Substitutions in a nanobody directed at a gammaproteobacterial protein

The surface that the binder covers is made up of several beta strands, the loops beside them and a small helical patch. It belongs to a NADH:ubiquinone oxidoreductase intermediate-associated protein 30 domain-containing protein from Gammaproteobacteria, and the binder is a nanobody (VHH) of 123 residues. All structures and effects on binding described here are computed predictions, not measurements.

The target sequence is: MKYILIFLTSICLNTFAMNEWFAYTDNVMGGKSELVAQQNQDVIKLSGTVSTKNNGGFVRLATNPNIASNDIKGIRFLAKGNNEVYDLHVSLKGMKMPPWSFFSKKFSVRDEWSEYQIEFTEFEKYGYSARSFNPKNIRELSFAGYGRDFTVDLELKDIELY

The starting design is: EVQLVESGGGVVQPGGSLRLSCAASGFVSDKANLYWYRQAAGIERELIAAIASDEYADYVDSVKGRFTISRDNSENTMYLQMNSLRAEDTGLYYCARLRLPRPNEIDRAGLIWGQGTLVTVSS

In silico complex, binder last:
């Protein structure tokens, strides 16, 4: 009566567990942005406001992905929202943590479910791409509202690394 | 609800050292970023140090090289070692952590704060 349960775990390597995400805002540096994260079944709903008051201007839904494979090229997901531009942010080991430093890639959200696929080499900081960084060095990956005053209304599902 | 309690503050002469502790009680996750803030009289709290779940730490320039943040996830405790203290380091020191989401609940992003511990650097 010896069962090896290892066979079922390999399927989950490229998906996020629902409790791996955490939300934070520019409150960590005295900002006034607000974010509420709510999960209903397979959908994470983000609502709130980005405010640039007090040198702020971000909300983030973040994870520490702990990537174990050099074969991971990027992130894909489905998103729906309020026709705003949102960010993906990445911080690397060895650079300053958010809120102080990150690479970013913008994506435009529609009011209907759309598919997004973004490679880590597309992320930039100050116009420089992250094309040589090792995916295993990612400390934090986040979905963000960033850089201007606007209302956050974003739904996410089927988030996976590829 | 998580509660945070700072300790280790006190009066010290310039050039001295103090070690602050921040103990957490209640439900705690080792994945949360942890933070130290300070508040001098008449100014808003400022973030001075942060530490991630993998123990990577970062600091504002004014304390870098003098202060060291660390965490002990097994004891749900964070520390701030403060060396080469200066008069301008005088203030109320707070620890904070991110409020973490729980499955199937509405989670408002925010910080959970301690009550603060006073550090006075004077002759």

Residues are numbered sequentially along each chain, not by an antibody scheme. In the starting model, the binder's third complementarity-determining region (CDR3) lies along the target strands bearing Phe22 to Tyr24 and Leu35 to Gln38. CDR1 and the adjoining framework reach the target's helical Val28, while CDR2 meets its loop from Gly94 to Met97. Each trial makes one substitution in the reference, meaning the best design so far, which is initially the starting design.

The first trial changes Asn104 to Leu in CDR3, and the variant is predicted to be about as good a binder as the reference. The asparagine only grazes target Gln39, and the leucine makes similarly faint contact with Gln39 and Gln41. Neither side chain appears to contribute much, and Asn104 is kept.

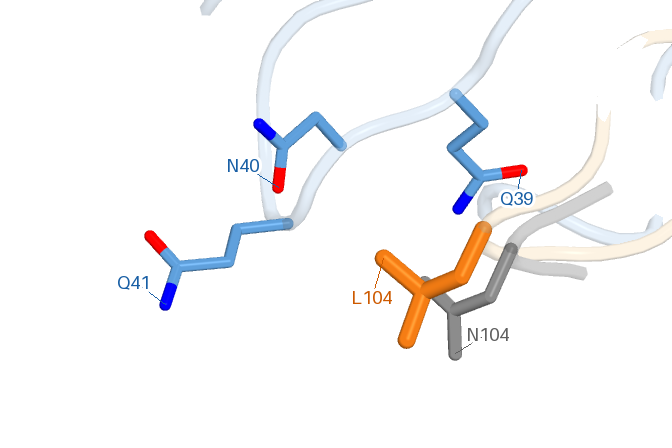
Binder Asn104 to Leu beside target Gln39, Asn40 and Gln41, with the old side chain in gray, the new one in orange and target residues in blue. The close-ups each come from a single predicted structure, whose polar contacts are dashed; the discussion ignores those that don't recur across predictions.

With Leu98 to Asp in CDR3, predicted affinity falls far below that of the reference. The leucine rests against target Phe22 and Tyr24, whereas the aspartate variant cannot be placed on the target with confidence. A carboxylate would presumably give up water beside these aromatic rings and gain little in return. Leu98 stays.

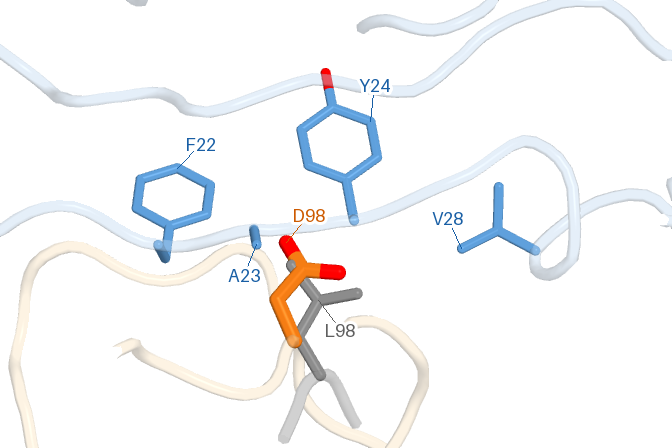
Binder Leu98 to Asp, with target Phe22, Ala23, Tyr24 and Val28.

Carrying Ala109 to Met in CDR3, the nanobody is expected to bind worse than the reference. The alanine nestles among target Ala23, Tyr24 and Leu35, and its backbone hydrogen bonds to that of Leu35. The methionine variant has no reliable bound arrangement and is set aside. Where two main chains approach this closely, there is probably little room for a long side chain.

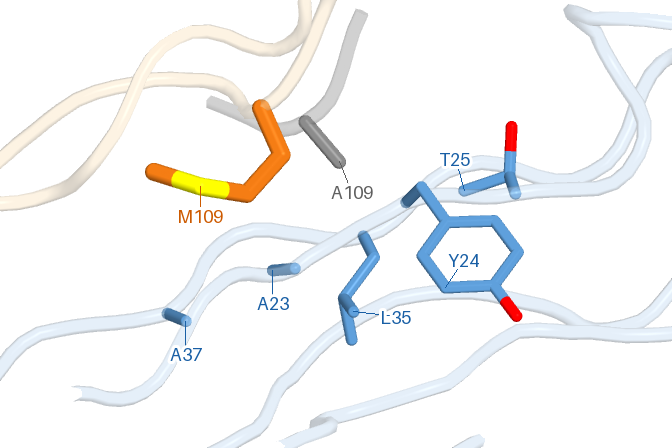
Binder Ala109 to Met, with target Ala23, Tyr24, Thr25, Leu35 and Ala37.

Taken alone, Leu111 to His in CDR3 gives a variant predicted to bind far less tightly than the reference. The leucine makes hydrophobic contact with target Val28, but with histidine the geometry of the complex is uncertain. A valine side chain offers no hydrogen bond to a polar imidazole ring, which may explain the preference. Leu111 is retained.

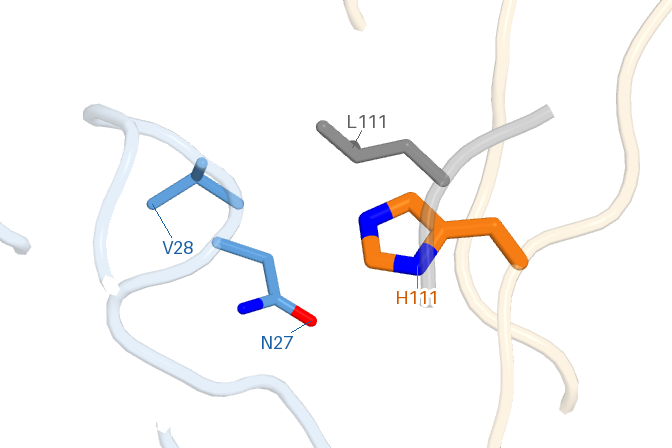
Binder Leu111 to His, with target Asn27 and Val28.

The modelling suggests that Leu98 to Trp severely hinders recognition of the target relative to the reference. No dependable contacts can be assigned in place of the leucine's packing against target Phe22 and Tyr24, and the substitution is dropped. Together with the aspartate result, this implies that the site selects for shape as well as nonpolar character, the indole probably being too bulky.

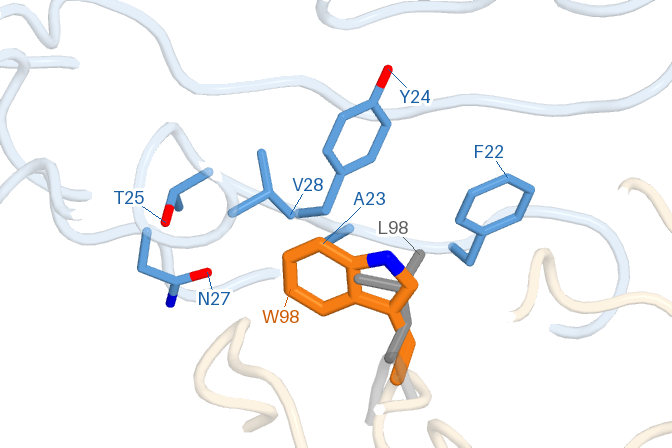
Binder Leu98 to Trp, with target residues including Phe22, Tyr24 and Val28.

Versus the reference, the Ala109 to Trp variant is predicted to be a much weaker binder. The snug fit of the methyl group against target Ala23, Tyr24 and Leu35 gives way to a poorly defined complex. The penalty grows from methionine to tryptophan, consistent with crowding beside the backbone hydrogen bond to Leu35. Ala109 remains.

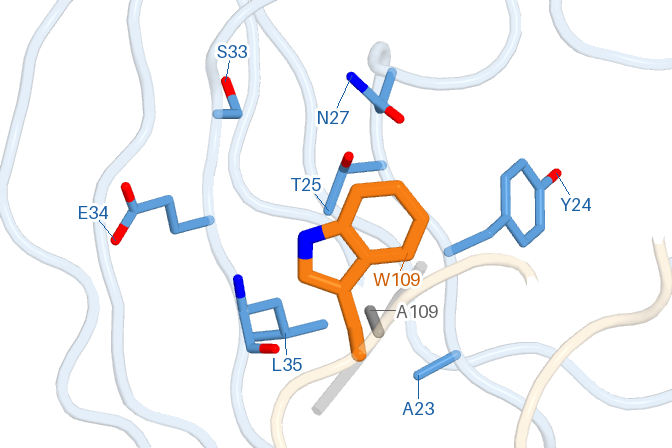
Binder Ala109 to Trp, with target residues including Ala23, Tyr24, Glu34 and Leu35.

Following Tyr35 to Val in CDR1, computed affinity decreases sharply from the reference level. The tyrosine lies against target Val28, while the position of the valine variant on the target is unresolved. A short, branched side chain probably cannot span the same distance, however hydrophobic it is, and the reference keeps Tyr35.

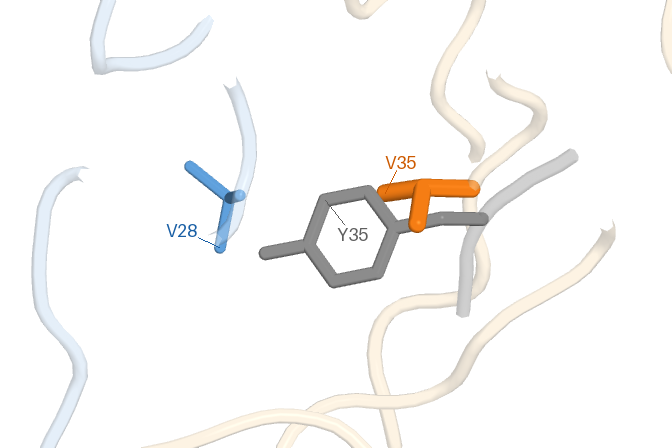
Binder Tyr35 to Val, with target Val28.

With Asp54 to Ser in CDR2, the nanobody is predicted to bind worse than the reference. The aspartate only brushes target Lys93 and Arg139, and the serine variant yields no trustworthy placement. Such light contacts do not explain the result, although attraction between the carboxylate and these two basic residues could act without close packing. Asp54 is kept.

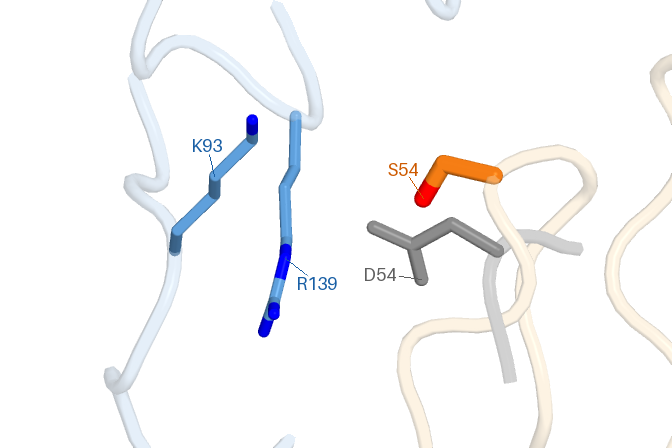
Binder Asp54 to Ser, with target Lys93 and Arg139.

On its own, Pro103 to Ile in CDR3 gives a variant expected to bind more tightly than the reference. The proline lies against target Asn19, yet the isoleucine has no persistent contact with the target. Elsewhere, binder Ala32 comes to rest on target Phe22, and binder Asp54 gains a hydrogen bond to the backbone of target Gly94. Binder Ala50, Tyr56 and Asp58 lose their packing against target Met97, Arg139 and Lys96, respectively. The benefit therefore seems indirect, perhaps because removing the proline ring lets the loop settle differently. This variant becomes the reference.

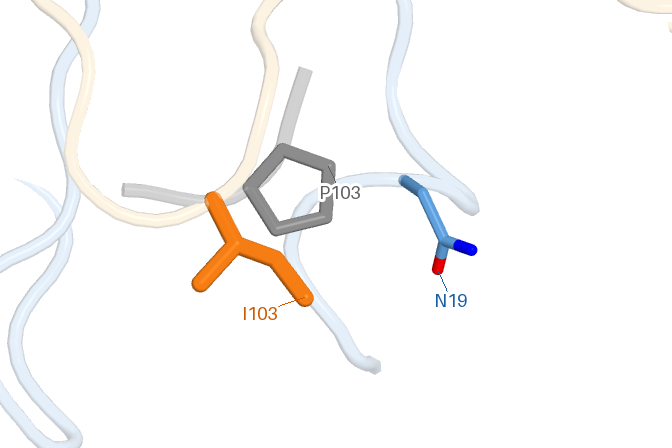
Binder Pro103 to Ile, with target Asn19.

The model indicates that Asn33 to Phe in CDR1 greatly impairs recognition compared with the new reference. The asparagine skims target Met97 and Glu140, whereas the phenylalanine packs against Met97 and Pro98. However, binder Ser53 loses its hydrogen bond to target Asn64, and binder Asp54 its packing against target Arg139. The large ring may make its own contacts at the cost of displacing CDR2, and it is not adopted.

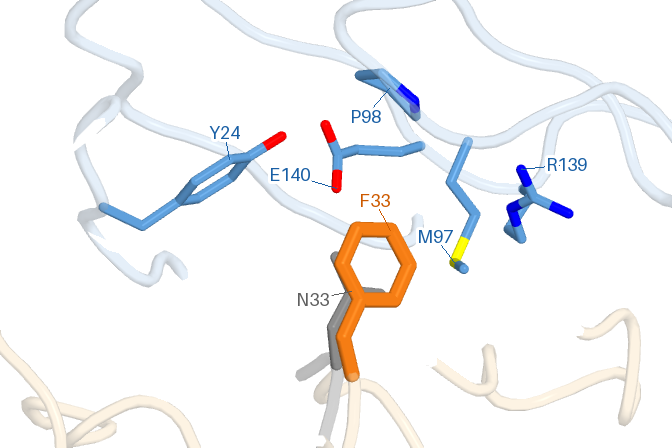
Binder Asn33 to Phe, with target Tyr24, Met97, Pro98, Arg139 and Glu140.

Against the reference, the Leu100 to Phe variant in CDR3 is predicted to be the weaker binder. The leucine lightly touches target Trp21 and Phe22, and the phenylalanine presses on both as well as on Glu20. Meanwhile, binder Ala32 leaves target Phe22, and the salt bridge from binder Arg108 to target Glu34 disappears. The ring may be competing with Ala32 for Phe22, so Leu100 stays.

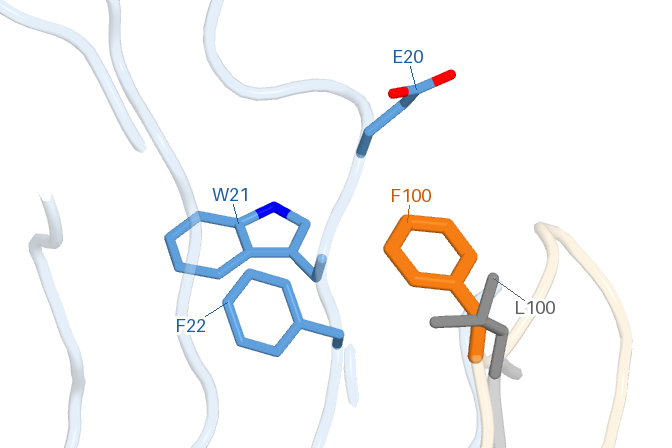
Binder Leu100 to Phe, with target Glu20, Trp21 and Phe22.

After Lys31 to Ile in CDR1, modelled affinity is lower than that of the reference. The lysine lies against target Asn64 and hydrogen bonds to it through the binder's backbone. The isoleucine contacts target Glu20, Phe22 and Asn64 but lacks that bond, and the links from binder Ser53 to target Asn64 and from binder Arg108 to target Glu34 are also lost. Binder Asp58 gains contact with target Met97. A branched hydrocarbon may be a poor match for this partly polar patch, and Lys31 is retained.

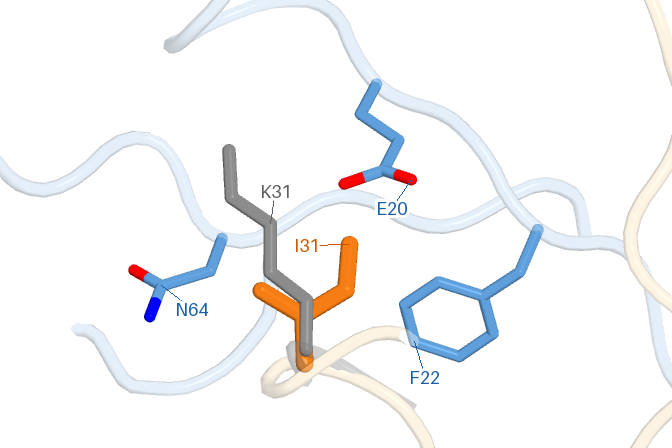
Binder Lys31 to Ile, with target Glu20, Phe22 and Asn64.

Carrying Asp107 to Leu in CDR3, the nanobody is predicted to bind better than the reference. Both residues form a main-chain hydrogen bond with target Ala37, but the leucine adds packing against target Met18 and Ala37. These nonpolar neighbours plausibly suit a hydrocarbon better than a carboxylate. Binder Ser53 and Arg108 again lose their links to target Asn64 and Glu34, which suggests that those losses alone do not account for the earlier declines. Leu107 joins Ile103 in the reference.

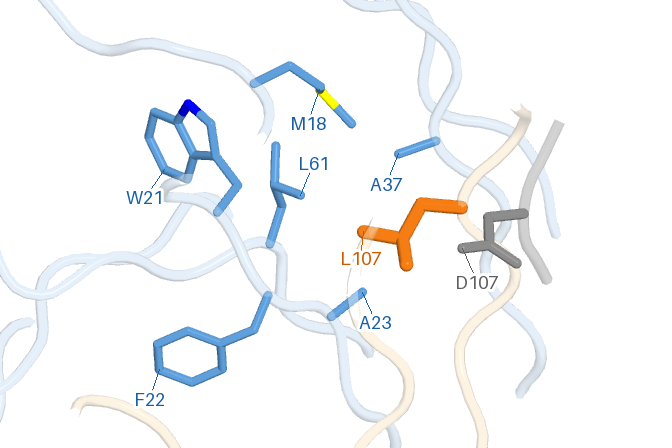
Binder Asp107 to Leu, with target residues including Met18, Trp21, Ala37 and Leu61.

As a single further change, Pro101 to Leu in CDR3 is expected to tighten binding relative to the reference. The proline contacts target Met18 and Asn19, whereas the leucine lies against target Trp21, Ala37 and Gln39 and forms a backbone-to-backbone hydrogen bond with Trp21. Proline has no amide hydrogen and restricts the main chain, so its removal probably permits this pairing. Binder Ser29 also gains a hydrogen bond to target Glu20 and contact with Phe22, and binder Leu100 meets target Glu20. Binder Lys64 is no longer close to the like charge of target Lys96, though binder Arg108 loses contact with target Val36. The substitution is carried forward.

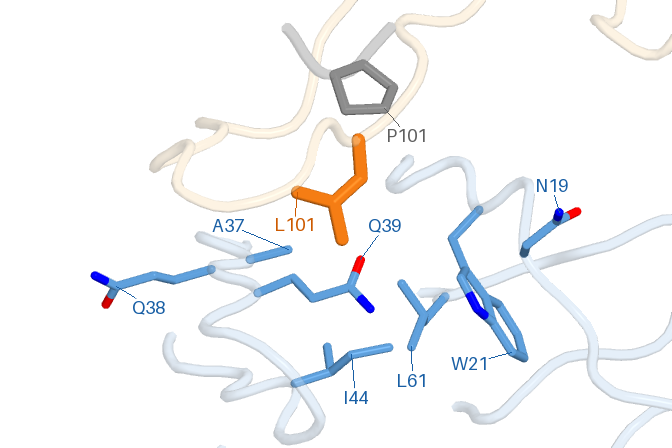
Binder Pro101 to Leu, with target residues including Asn19, Trp21, Ala37 and Gln39.

The calculations suggest that Leu98 to Gly hinders recognition compared with the reference. Packing against target Phe22 and Tyr24 dwindles to a faint contact with Phe22, probably leaving a cavity. Binder Asn33 and Ala50 gain contact with target Met97, and binder Leu47 with target Trp100. In exchange, binder Asp54 loses its hydrogen bond to target Gly94, and target Lys96 loses both its packing with binder Tyr56 and its salt bridge with binder Asp58. Leu98 is again preferred.

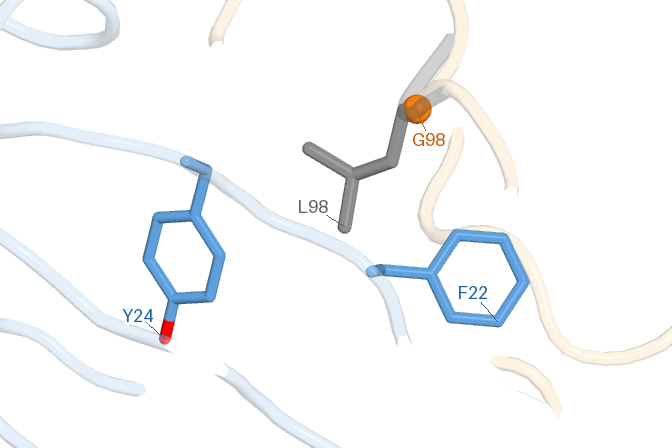
Binder Leu98 to Gly, with target Phe22 and Tyr24.

Versus the reference, the Leu101 to Ile variant is predicted to be a roughly equal binder. The isoleucine preserves the backbone bond with target Trp21 and the packing against Trp21 and Ala37, and trades contact with target Gln39 for Ala23. This supports the inference that an available backbone amide and an aliphatic side chain matter more here than the exact branching. The reference keeps Leu101.

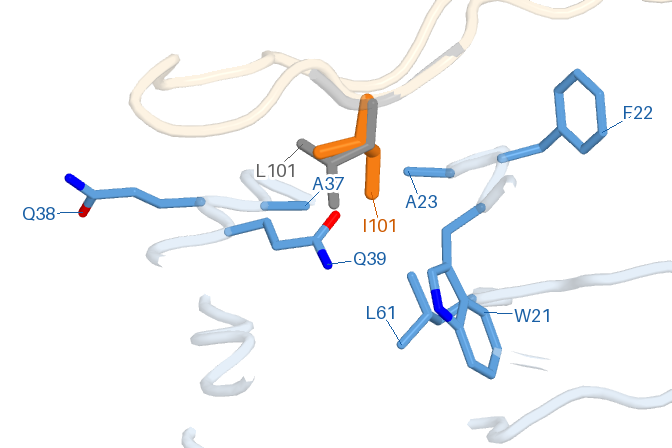
Binder Leu101 to Ile, with target residues including Trp21, Ala23, Ala37 and Gln39.

The best design of the series combines Pro103 to Ile, Asp107 to Leu and Pro101 to Leu. It is predicted to bind far better than the starting design, and its interface is modelled with confidence.

Its sequence is: EVQLVESGGGVVQPGGSLRLSCAASGFVSDKANLYWYRQAAGIERELIAAIASDEYADYVDSVKGRFTISRDNSENTMYLQMNSLRAEDTGLYYCARLRLLRINEILRAGLIWGQGTLVTVSS

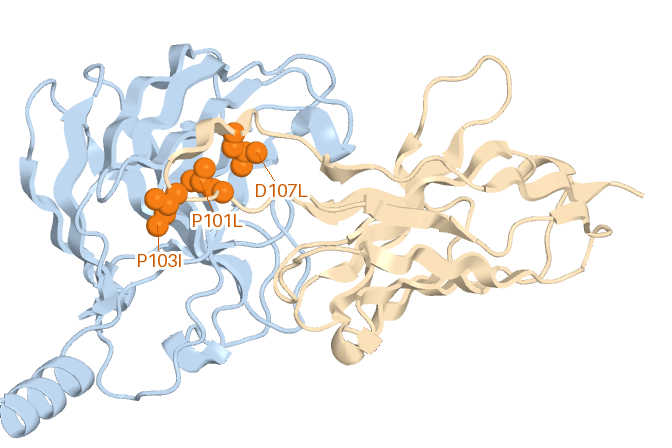
The whole final complex, with the target in pale blue, the binder in pale orange and the substituted side chains Leu101, Ile103 and Leu107 as orange spheres.

For this target, the predictions favor a CDR3 that pairs its main chain with the target's strands and an adjoining loop. In the final model, binder Leu101, Asn104, Leu107 and Ala109 form backbone hydrogen bonds with target Trp21, Gln39, Ala37 and Leu35, respectively. Binder position 101 is served by leucine or isoleucine, position 103 by isoleucine, which now rests on target Gln39, and position 109 by the small alanine. Leucine is preferred to aspartate at 107, although its added packing does not persist in the final model. Around this pairing, the predictions favor binder Leu98 against target Phe22 and Tyr24, binder Tyr35 and Leu111 against target Val28, and the acidic binder Asp54, which now forms a salt bridge with target Arg139. They disfavor proline at binder positions 101 and 103, polar or shortened side chains at the hydrophobic contacts, isoleucine in place of Lys31, and added bulk at positions 33, 98, 100 and 109, even where a larger side chain touches more of the target.